# Reading a nanobody interface with TusB, one mutation at a time

The target is TusB, a subunit of a sulfurtransferase complex from Kushneria, and the sequence used may represent a single domain. The binder is a nanobody of 120 residues. Every structure here comes from computation, and so does every effect on binding: these are predictions, not measurements.

Target sequence: MNTLHLVNRSPFATRILDELAAAVCEGDHVLLIEDGVYAACGTALSDFPKGIKLWALEEDCVSRGIVPSEFPKRVDMAGFVDLTARAHRCVSWF

Starting binder: QVQLQESGGGLVQPGGSLRLSCTASESISDIFYMGWYRQISGKERELVARIFSISGSTDYSDSVKGRFTITRDNTKNTVYLQMNSLKRGDTAVYYCNADFYPPSTDDDIWGQGTQVTVSS

The two are predicted to dock like this:
Amino acid sequence: MNTLHLVNRSPFATRILDELAAAVCEGDHVLLIEDGVYAACGTALSDFPKGIKLWALEEDCVSRGIVPSEFPKRVDMAGFVDLTARAHRCVSWF
Amino acid sequence: QVQLQESGGGLVQPGGSLRLSCTASESISDIFYMGWYRQISGKERELVARIFSISGSTDYSDSVKGRFTITRDNTKNTVYLQMNSLKRGDTAVYYCNADFYPPSTDDDIWGQGTQVTVSS
Repeated sequence: MNTLHLVNRSPFATRILDELAAAVCEGDHVLLIEDGVYAACGTALSDFPKGIKLWALEEDCVSRGIVPSEFPKRVDMAGFVDLTARAHRCVSWF
Repeated sequence: QVQLQESGGGLVQPGGSLRLSCTASESISDIFYMGWYRQISGKERELVARIFSISGSTDYSDSVKGRFTITRDNTKNTVYLQMNSLKRGDTAVYYCNADFYPPSTDDDIWGQGTQVTVSS
């Protein structure tokens, strides 16, 4: 059983990331989209459990001027489509 | 344990061509993408090209668009990078890279790298 979690709200909405970190299971993936990509800045993701892969949508990072780094890795729109096609379920944290 | 084996690097003149290949040691249904990063001396690794497993869509860095082509042969668990119109700025170590769909918890995997040198 695997879940793709979509997050579109900034870490400025502080409870979303806390709630997500408590809900994720080993083997789940998280994809940051829209304003959620701001979690790639600073330390908002440093407390996530081990065994969770984190991605950010390239298009949303570029549009917001977020400088590339190794963490989280980026995917473009085609990669987003592929992730959703293989996930057993998708959960939105909008 | 999956390993990636690269080949095809070497020395080439500006304007020349090389073809890199990368083979996964096992058939893996969970591969999200395979592709290539490169490390130019003194810089961080950067994406060159990757191909996504389900859609077959490709993603290229701007610096290689129109010159490099990534293709996949699923029957051999192999991706190829055709590098045309090579420039001195393409000199780098080229690393094969693969990452996985859920439920994989493993870090992405990397080949050992192959040197490409563009010099007259």

Residues are numbered sequentially along each chain, not by an antibody scheme. The site on TusB combines a helical stretch around Gly79, Asp82, Leu83 and Arg86, strand residues Asn2, His29, Lys53 and Trp55, and a loop running from Lys73 to Asp76. The nanobody meets it with its three variable loops, CDR1, CDR2 and CDR3. Each trial makes one mutation in the best design so far, called the reference, and is compared with it.

## 1. Serine in place of Pro102

Binder Pro102, in CDR3, rests against the target's Asn2, His29 and Leu83, and its backbone hydrogen-bonds to Asn2. The predicted effect of serine here on binding is favorable, and the variant becomes the reference.

Ser102 itself only grazes target Lys53, but its neighbors rearrange. Binder Tyr101 leaves target Asp82 and takes over the patch at Asn2 and His29, while binder Phe100 gains a backbone hydrogen bond to Lys53. In CDR2, Phe52 reaches target Ala78 and Ser53 bonds to Asp82. Binder Tyr33 loses its bond to target Lys73, and binder Asp99 its contact with Trp55. Removing proline's rigid ring probably lets the loop settle more comfortably.

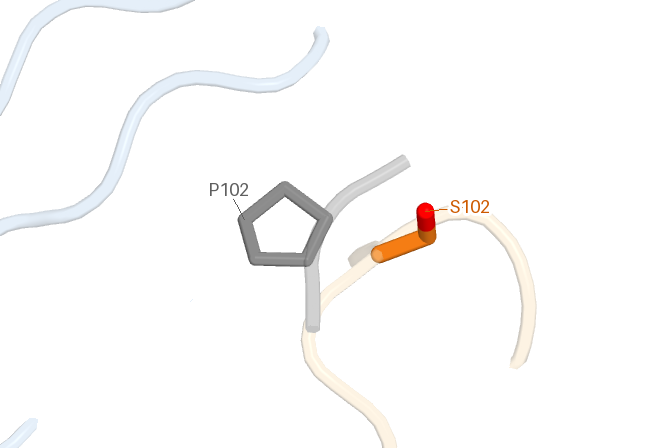
Serine in place of Pro102, with the old binder laid onto the new pose; close-ups show the old side chain in gray, the new in orange and target residues in blue, though none is near enough here. Each close-up shows one of several predicted models, with close polar atoms joined by dashes; some don't hold up in repeat predictions, and the text doesn't count them.

## 2. Aspartate in place of Tyr101

Binder Tyr101 now lies against target Asn2, His29, Leu83 and Arg86, hydrogen-bonding to Asn2 and, through its backbone, to His29. In the prediction, the aspartate variant looks like a much worse binder than the reference.

It cannot be placed reliably on the target. Although Arg86 offers an opposite charge, a short carboxylate probably cannot cover the surface that the ring does.

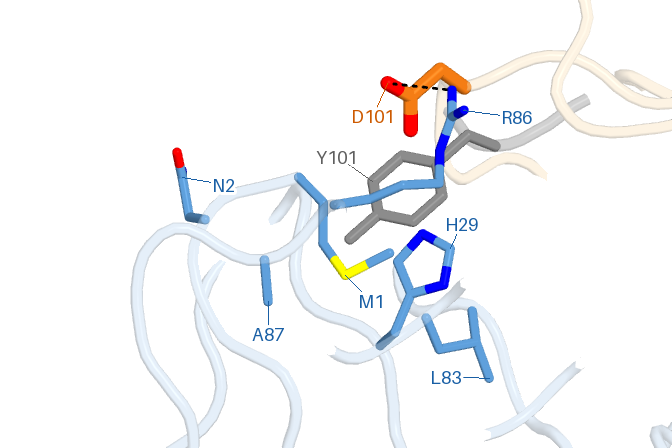
Aspartate in place of Tyr101, with target Asn2, His29, Leu83 and Arg86.

## 3. Asparagine in place of Tyr101

The same tyrosine, spanning the target from Asn2 to Arg86, gives way to a neutral amide. With asparagine here, the design is predicted to be a far poorer binder than the reference.

Again no dependable pose emerges. Asparagine is about aspartate's size but uncharged, which suggests that the problem is the missing tyrosine more than the added charge.

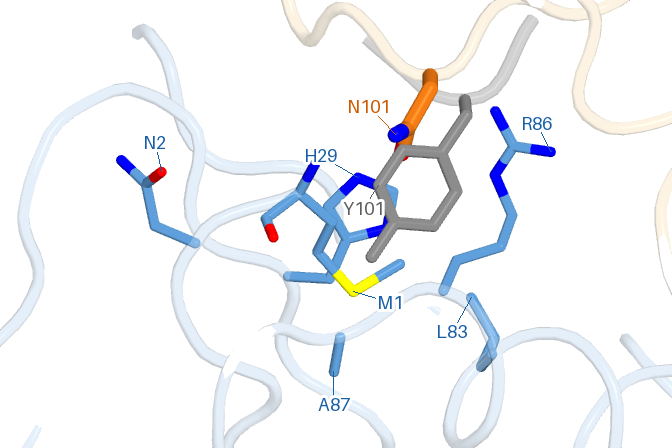
Asparagine in place of Tyr101, with target Asn2, His29, Leu83 and Arg86.

## 4. Isoleucine in place of Pro103

Binder Pro103 sits against target Gly27, Gly51, Ile52 and Lys53. If isoleucine is introduced, binding is expected to stay about the same, and the reference keeps its proline.

Ile103 trades those contacts for a backbone hydrogen bond to Lys53. The gain and loss may roughly cancel.

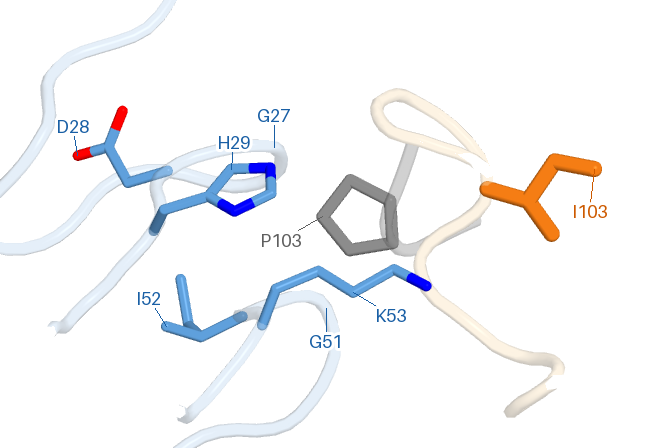
Isoleucine in place of Pro103, with target Gly27, Gly51, Ile52 and Lys53.

## 5. Tyrosine in place of Phe32

Binder Phe32, in CDR1, nestles among target Trp55, Val75, Gly79, Asp82 and Leu83. The computed effect of tyrosine is strongly unfavorable.

The complex can no longer be modelled with confidence, although only a hydroxyl has been added. In a snug, mostly nonpolar pocket, that group probably lacks either room or a hydrogen-bonding partner.

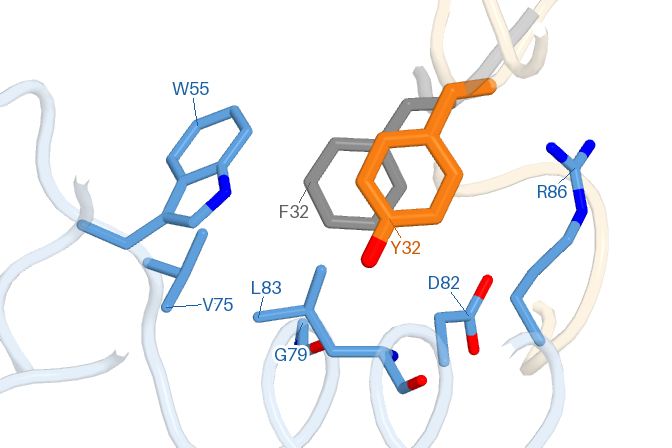
Tyrosine in place of Phe32, laid onto the earlier design's pose, with target Trp55, Val75, Gly79, Asp82 and Leu83.

## 6. Alanine in place of Asp30

Binder Asp30, also in CDR1, forms a salt bridge with target Arg86. The alanine variant looks like a worse binder than the reference in the calculation.

Its placement is uncertain. A methyl group cannot pair with arginine, so the lost charge pairing is the likely cause.

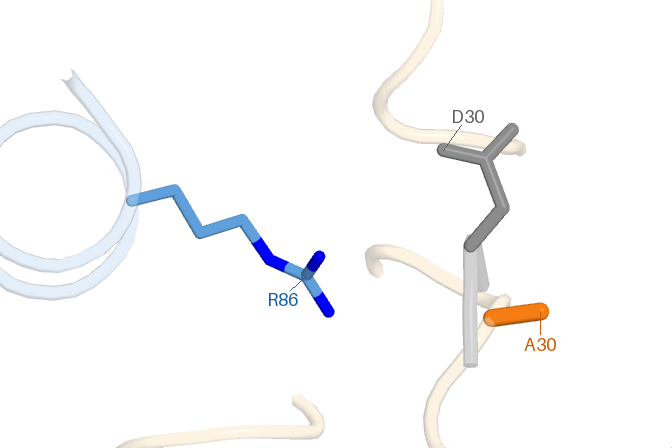
Alanine in place of Asp30, with target Arg86.

## 7. Asparagine in place of Ser57

Binder Ser57, in CDR2, leans on target Ala78. Asparagine here gives what is predicted to be a better binder, and it joins Ser102 in the reference.

Asn57 makes only glancing contact with Ala78, and no new bond appears. The contacts do not explain the gain.

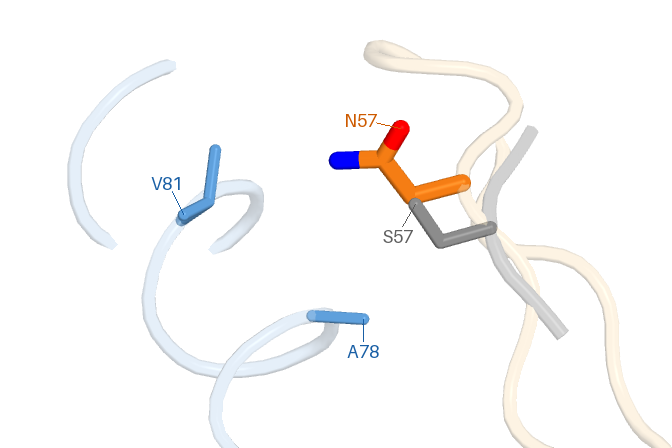
Asparagine in place of Ser57, with target Ala78 and Val81.

## 8. Isoleucine in place of Phe100

Binder Phe100, in CDR3, engages the target through a backbone hydrogen bond to Lys53. With isoleucine introduced, binding is expected to improve, and this mutation is also carried forward.

Ile100 keeps the backbone bond. Elsewhere, binder Tyr33 regains its hydrogen bond to target Lys73, binder Asp99 returns to Trp55, and binder Asp107 forms a salt bridge with Lys53. The benefit seems indirect: a smaller, branched side chain may shape the loop so that other residues reach their partners.

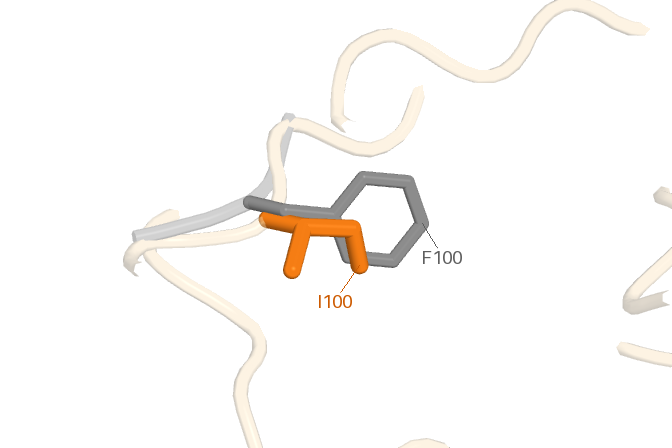
Isoleucine in place of Phe100, with no target residue near enough to be drawn.

## 9. Arginine in place of Ile54

Binder Ile54, in CDR2, lies against target Ala85 and Arg86, and its backbone bonds to Asp82. The predicted effect of arginine is unfavorable.

Arg54 hydrogen-bonds to the backbone of Ala85 and still touches Arg86, but the bond to Asp82 disappears, and binder Phe32 loses contact with target Gly79. A positive charge beside Arg86 may unsettle the fit, costing more than the new bond returns.

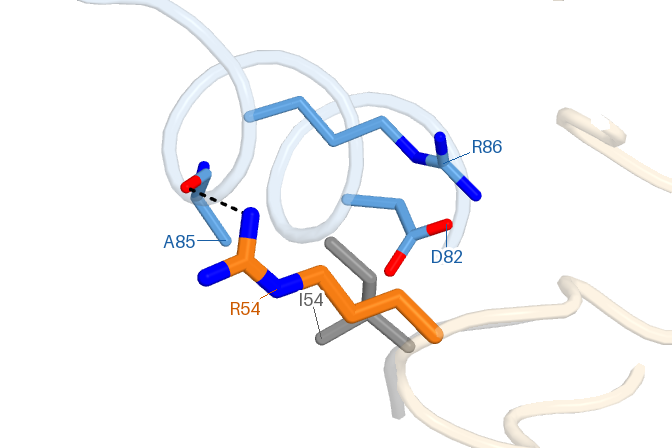
Arginine in place of Ile54, with target Asp82, Ala85 and Arg86.

## 10. Histidine in place of Phe52

Binder Phe52, in CDR2, covers Ala78, Gly79 and Asp82 on the target helix. As modelled, the histidine variant looks like a much worse binder than the reference.

No trustworthy arrangement is found. Alanine and glycine leave a flat patch that suits a broad nonpolar ring, and histidine's smaller, polar ring probably covers it poorly.

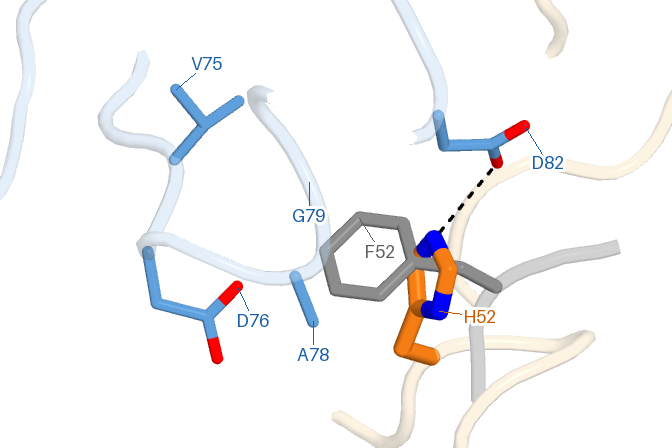
Histidine in place of Phe52, with target Ala78, Gly79 and Asp82.

## 11. Isoleucine in place of Arg50

Binder Arg50, in CDR2, hydrogen-bonds to the backbone of target Arg74. With isoleucine, the design is predicted to be a far poorer binder than the reference.

Ile50 has no consistent contact with the target, and the nanobody shifts. Binder Phe52 moves from target Ala78 to Val75, binder Phe32 leaves Gly79, and binder Ile31 loses a backbone bond to Arg86. Arginine's long reach seems to hold the orientation in a way that a short hydrocarbon cannot.

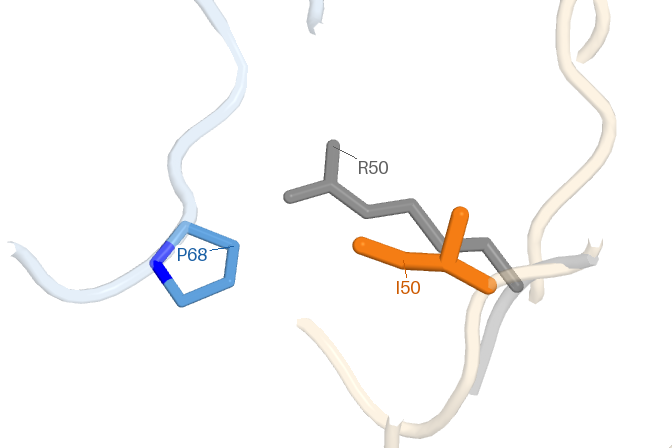
Isoleucine in place of Arg50, with the old binder laid onto the new pose and target Pro68 drawn.

## 12. Threonine in place of Tyr101

In the current reference, binder Tyr101 hydrogen-bonds to target Asn2, makes a backbone bond to His29, and rests on His29 and Arg86. If threonine is introduced, binding is expected to weaken greatly.

Thr101 retains the backbone bond and both resting contacts, but not the bond to Asn2. The salt bridges from binder Asp30 to target Arg86 and from binder Asp107 to target Lys53 also vanish, as does binder Asp99's contact with Trp55. Tyrosine's length and bulk apparently support the wider interface.

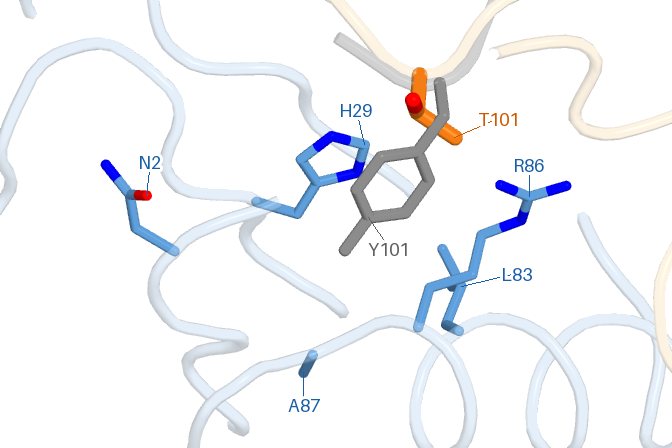
Threonine in place of Tyr101, with target Asn2, His29, Leu83 and Arg86.

## 13. Proline in place of Tyr101

Binder Tyr101, with its bonds to target Asn2 and His29, is now exchanged for a residue that constrains the backbone. The computed effect of proline is strongly unfavorable.

The binder's position becomes unreliable. Proline lacks a backbone NH and may distort the loop, but the simplest explanation for all four replacements is that none supplies tyrosine's large ring and far-reaching hydroxyl.

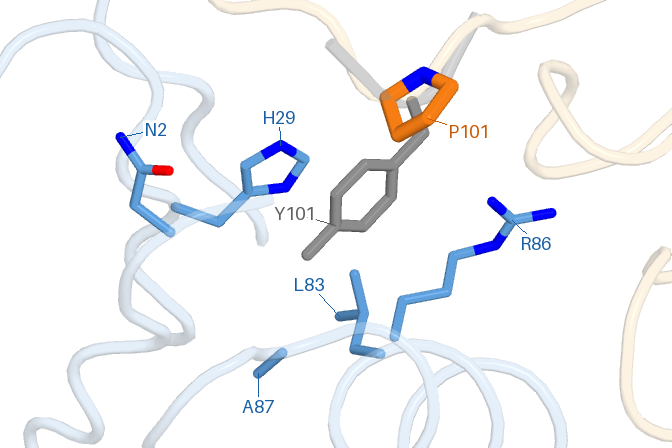
Proline in place of Tyr101, with target Asn2, His29, Leu83 and Arg86.

## 14. Leucine in place of Asp99

Binder Asp99, in CDR3, forms salt bridges with target Lys53 and Lys73 and touches Trp55. The leucine variant looks, by prediction, like a much worse binder than the reference.

It yields no convincing complex. Leucine might suit the tryptophan, but it probably leaves the lysines facing a nonpolar group where they had a countercharge.

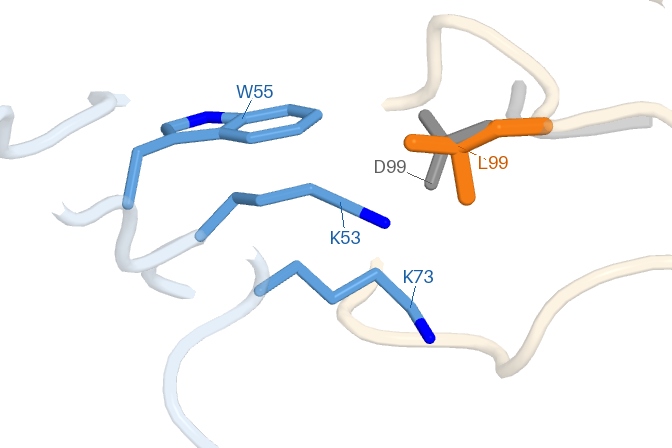
Leucine in place of Asp99, with target Lys53, Trp55 and Lys73.

## 15. Isoleucine in place of Thr58

Binder Thr58, in CDR2, just brushes target Asp76 and Ala78. Isoleucine here is predicted to make a far poorer binder than the reference.

The pose is left in doubt, and such faint contacts do not explain why. Threonine may matter to the nanobody's own structure.

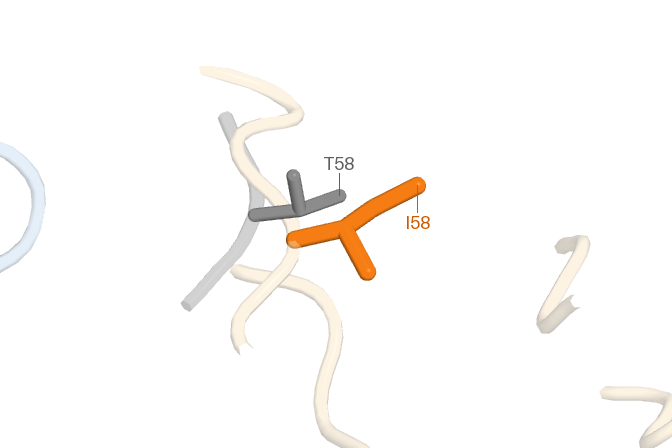
Isoleucine in place of Thr58, with no target residue near enough to be drawn.

## 16. Alanine in place of Ser55

Binder Ser55, in CDR2, hydrogen-bonds to target Asp82 through both its backbone and its side chain. If alanine is introduced, binding is expected to weaken.

The nanobody adopts a different pose, in which Ala55 makes no lasting target contact. Serine's hydroxyl probably helps hold this loop on the carboxylate.

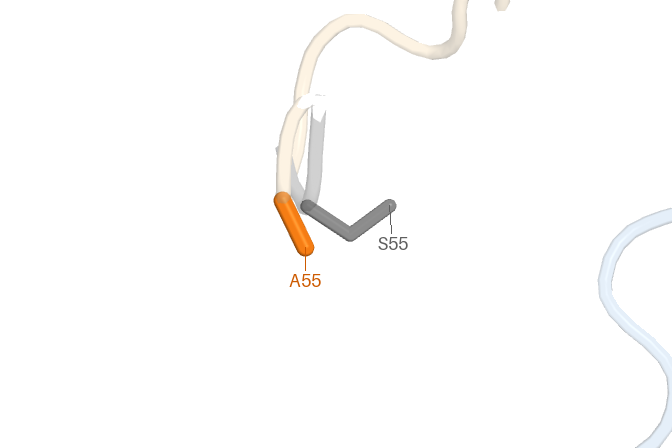
Alanine in place of Ser55, with the old binder laid onto the new pose and no target residue near enough to be drawn.

## What TusB asks of a binder

The best design is the reference from trial 8, carrying Asn57, Ile100 and Ser102. It is predicted to bind far better than the starting nanobody, though its modelled interface is only moderately confident.

Final binder: QVQLQESGGGLVQPGGSLRLSCTASESISDIFYMGWYRQISGKERELVARIFSISGNTDYSDSVKGRFTITRDNTKNTVYLQMNSLKRGDTAVYYCNADIYSPSTDDDIWGQGTQVTVSS

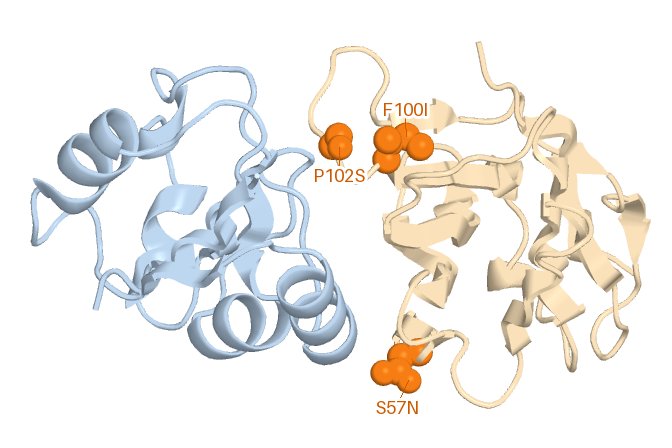
The whole final complex, with the target in pale blue, the binder in pale orange and side chains that differ from the start as orange spheres.

The predictions favor three aromatic anchors on the binder: phenylalanine at 32 in the pocket beside target Trp55 and Leu83, phenylalanine at 52 over Ala78 and Gly79, and tyrosine at 101 reaching Asn2 and His29. Around these, they favor aspartate at 99 for the target's Lys53 and Lys73, aspartate at 30 for Arg86, arginine at 50 for the Arg74 backbone, and serine at 55 for Asp82.

They disfavor more polar rings at binder positions 32 and 52, small residues at 101, nonpolar replacements for the charged and hydrogen-bonding partners, arginine at 54 and isoleucine at 58. The predicted gains come at 57, 100 and 102, whose new side chains have little direct contact with TusB. The predictions therefore favor preserving the anchors and adjusting the loop residues beside them.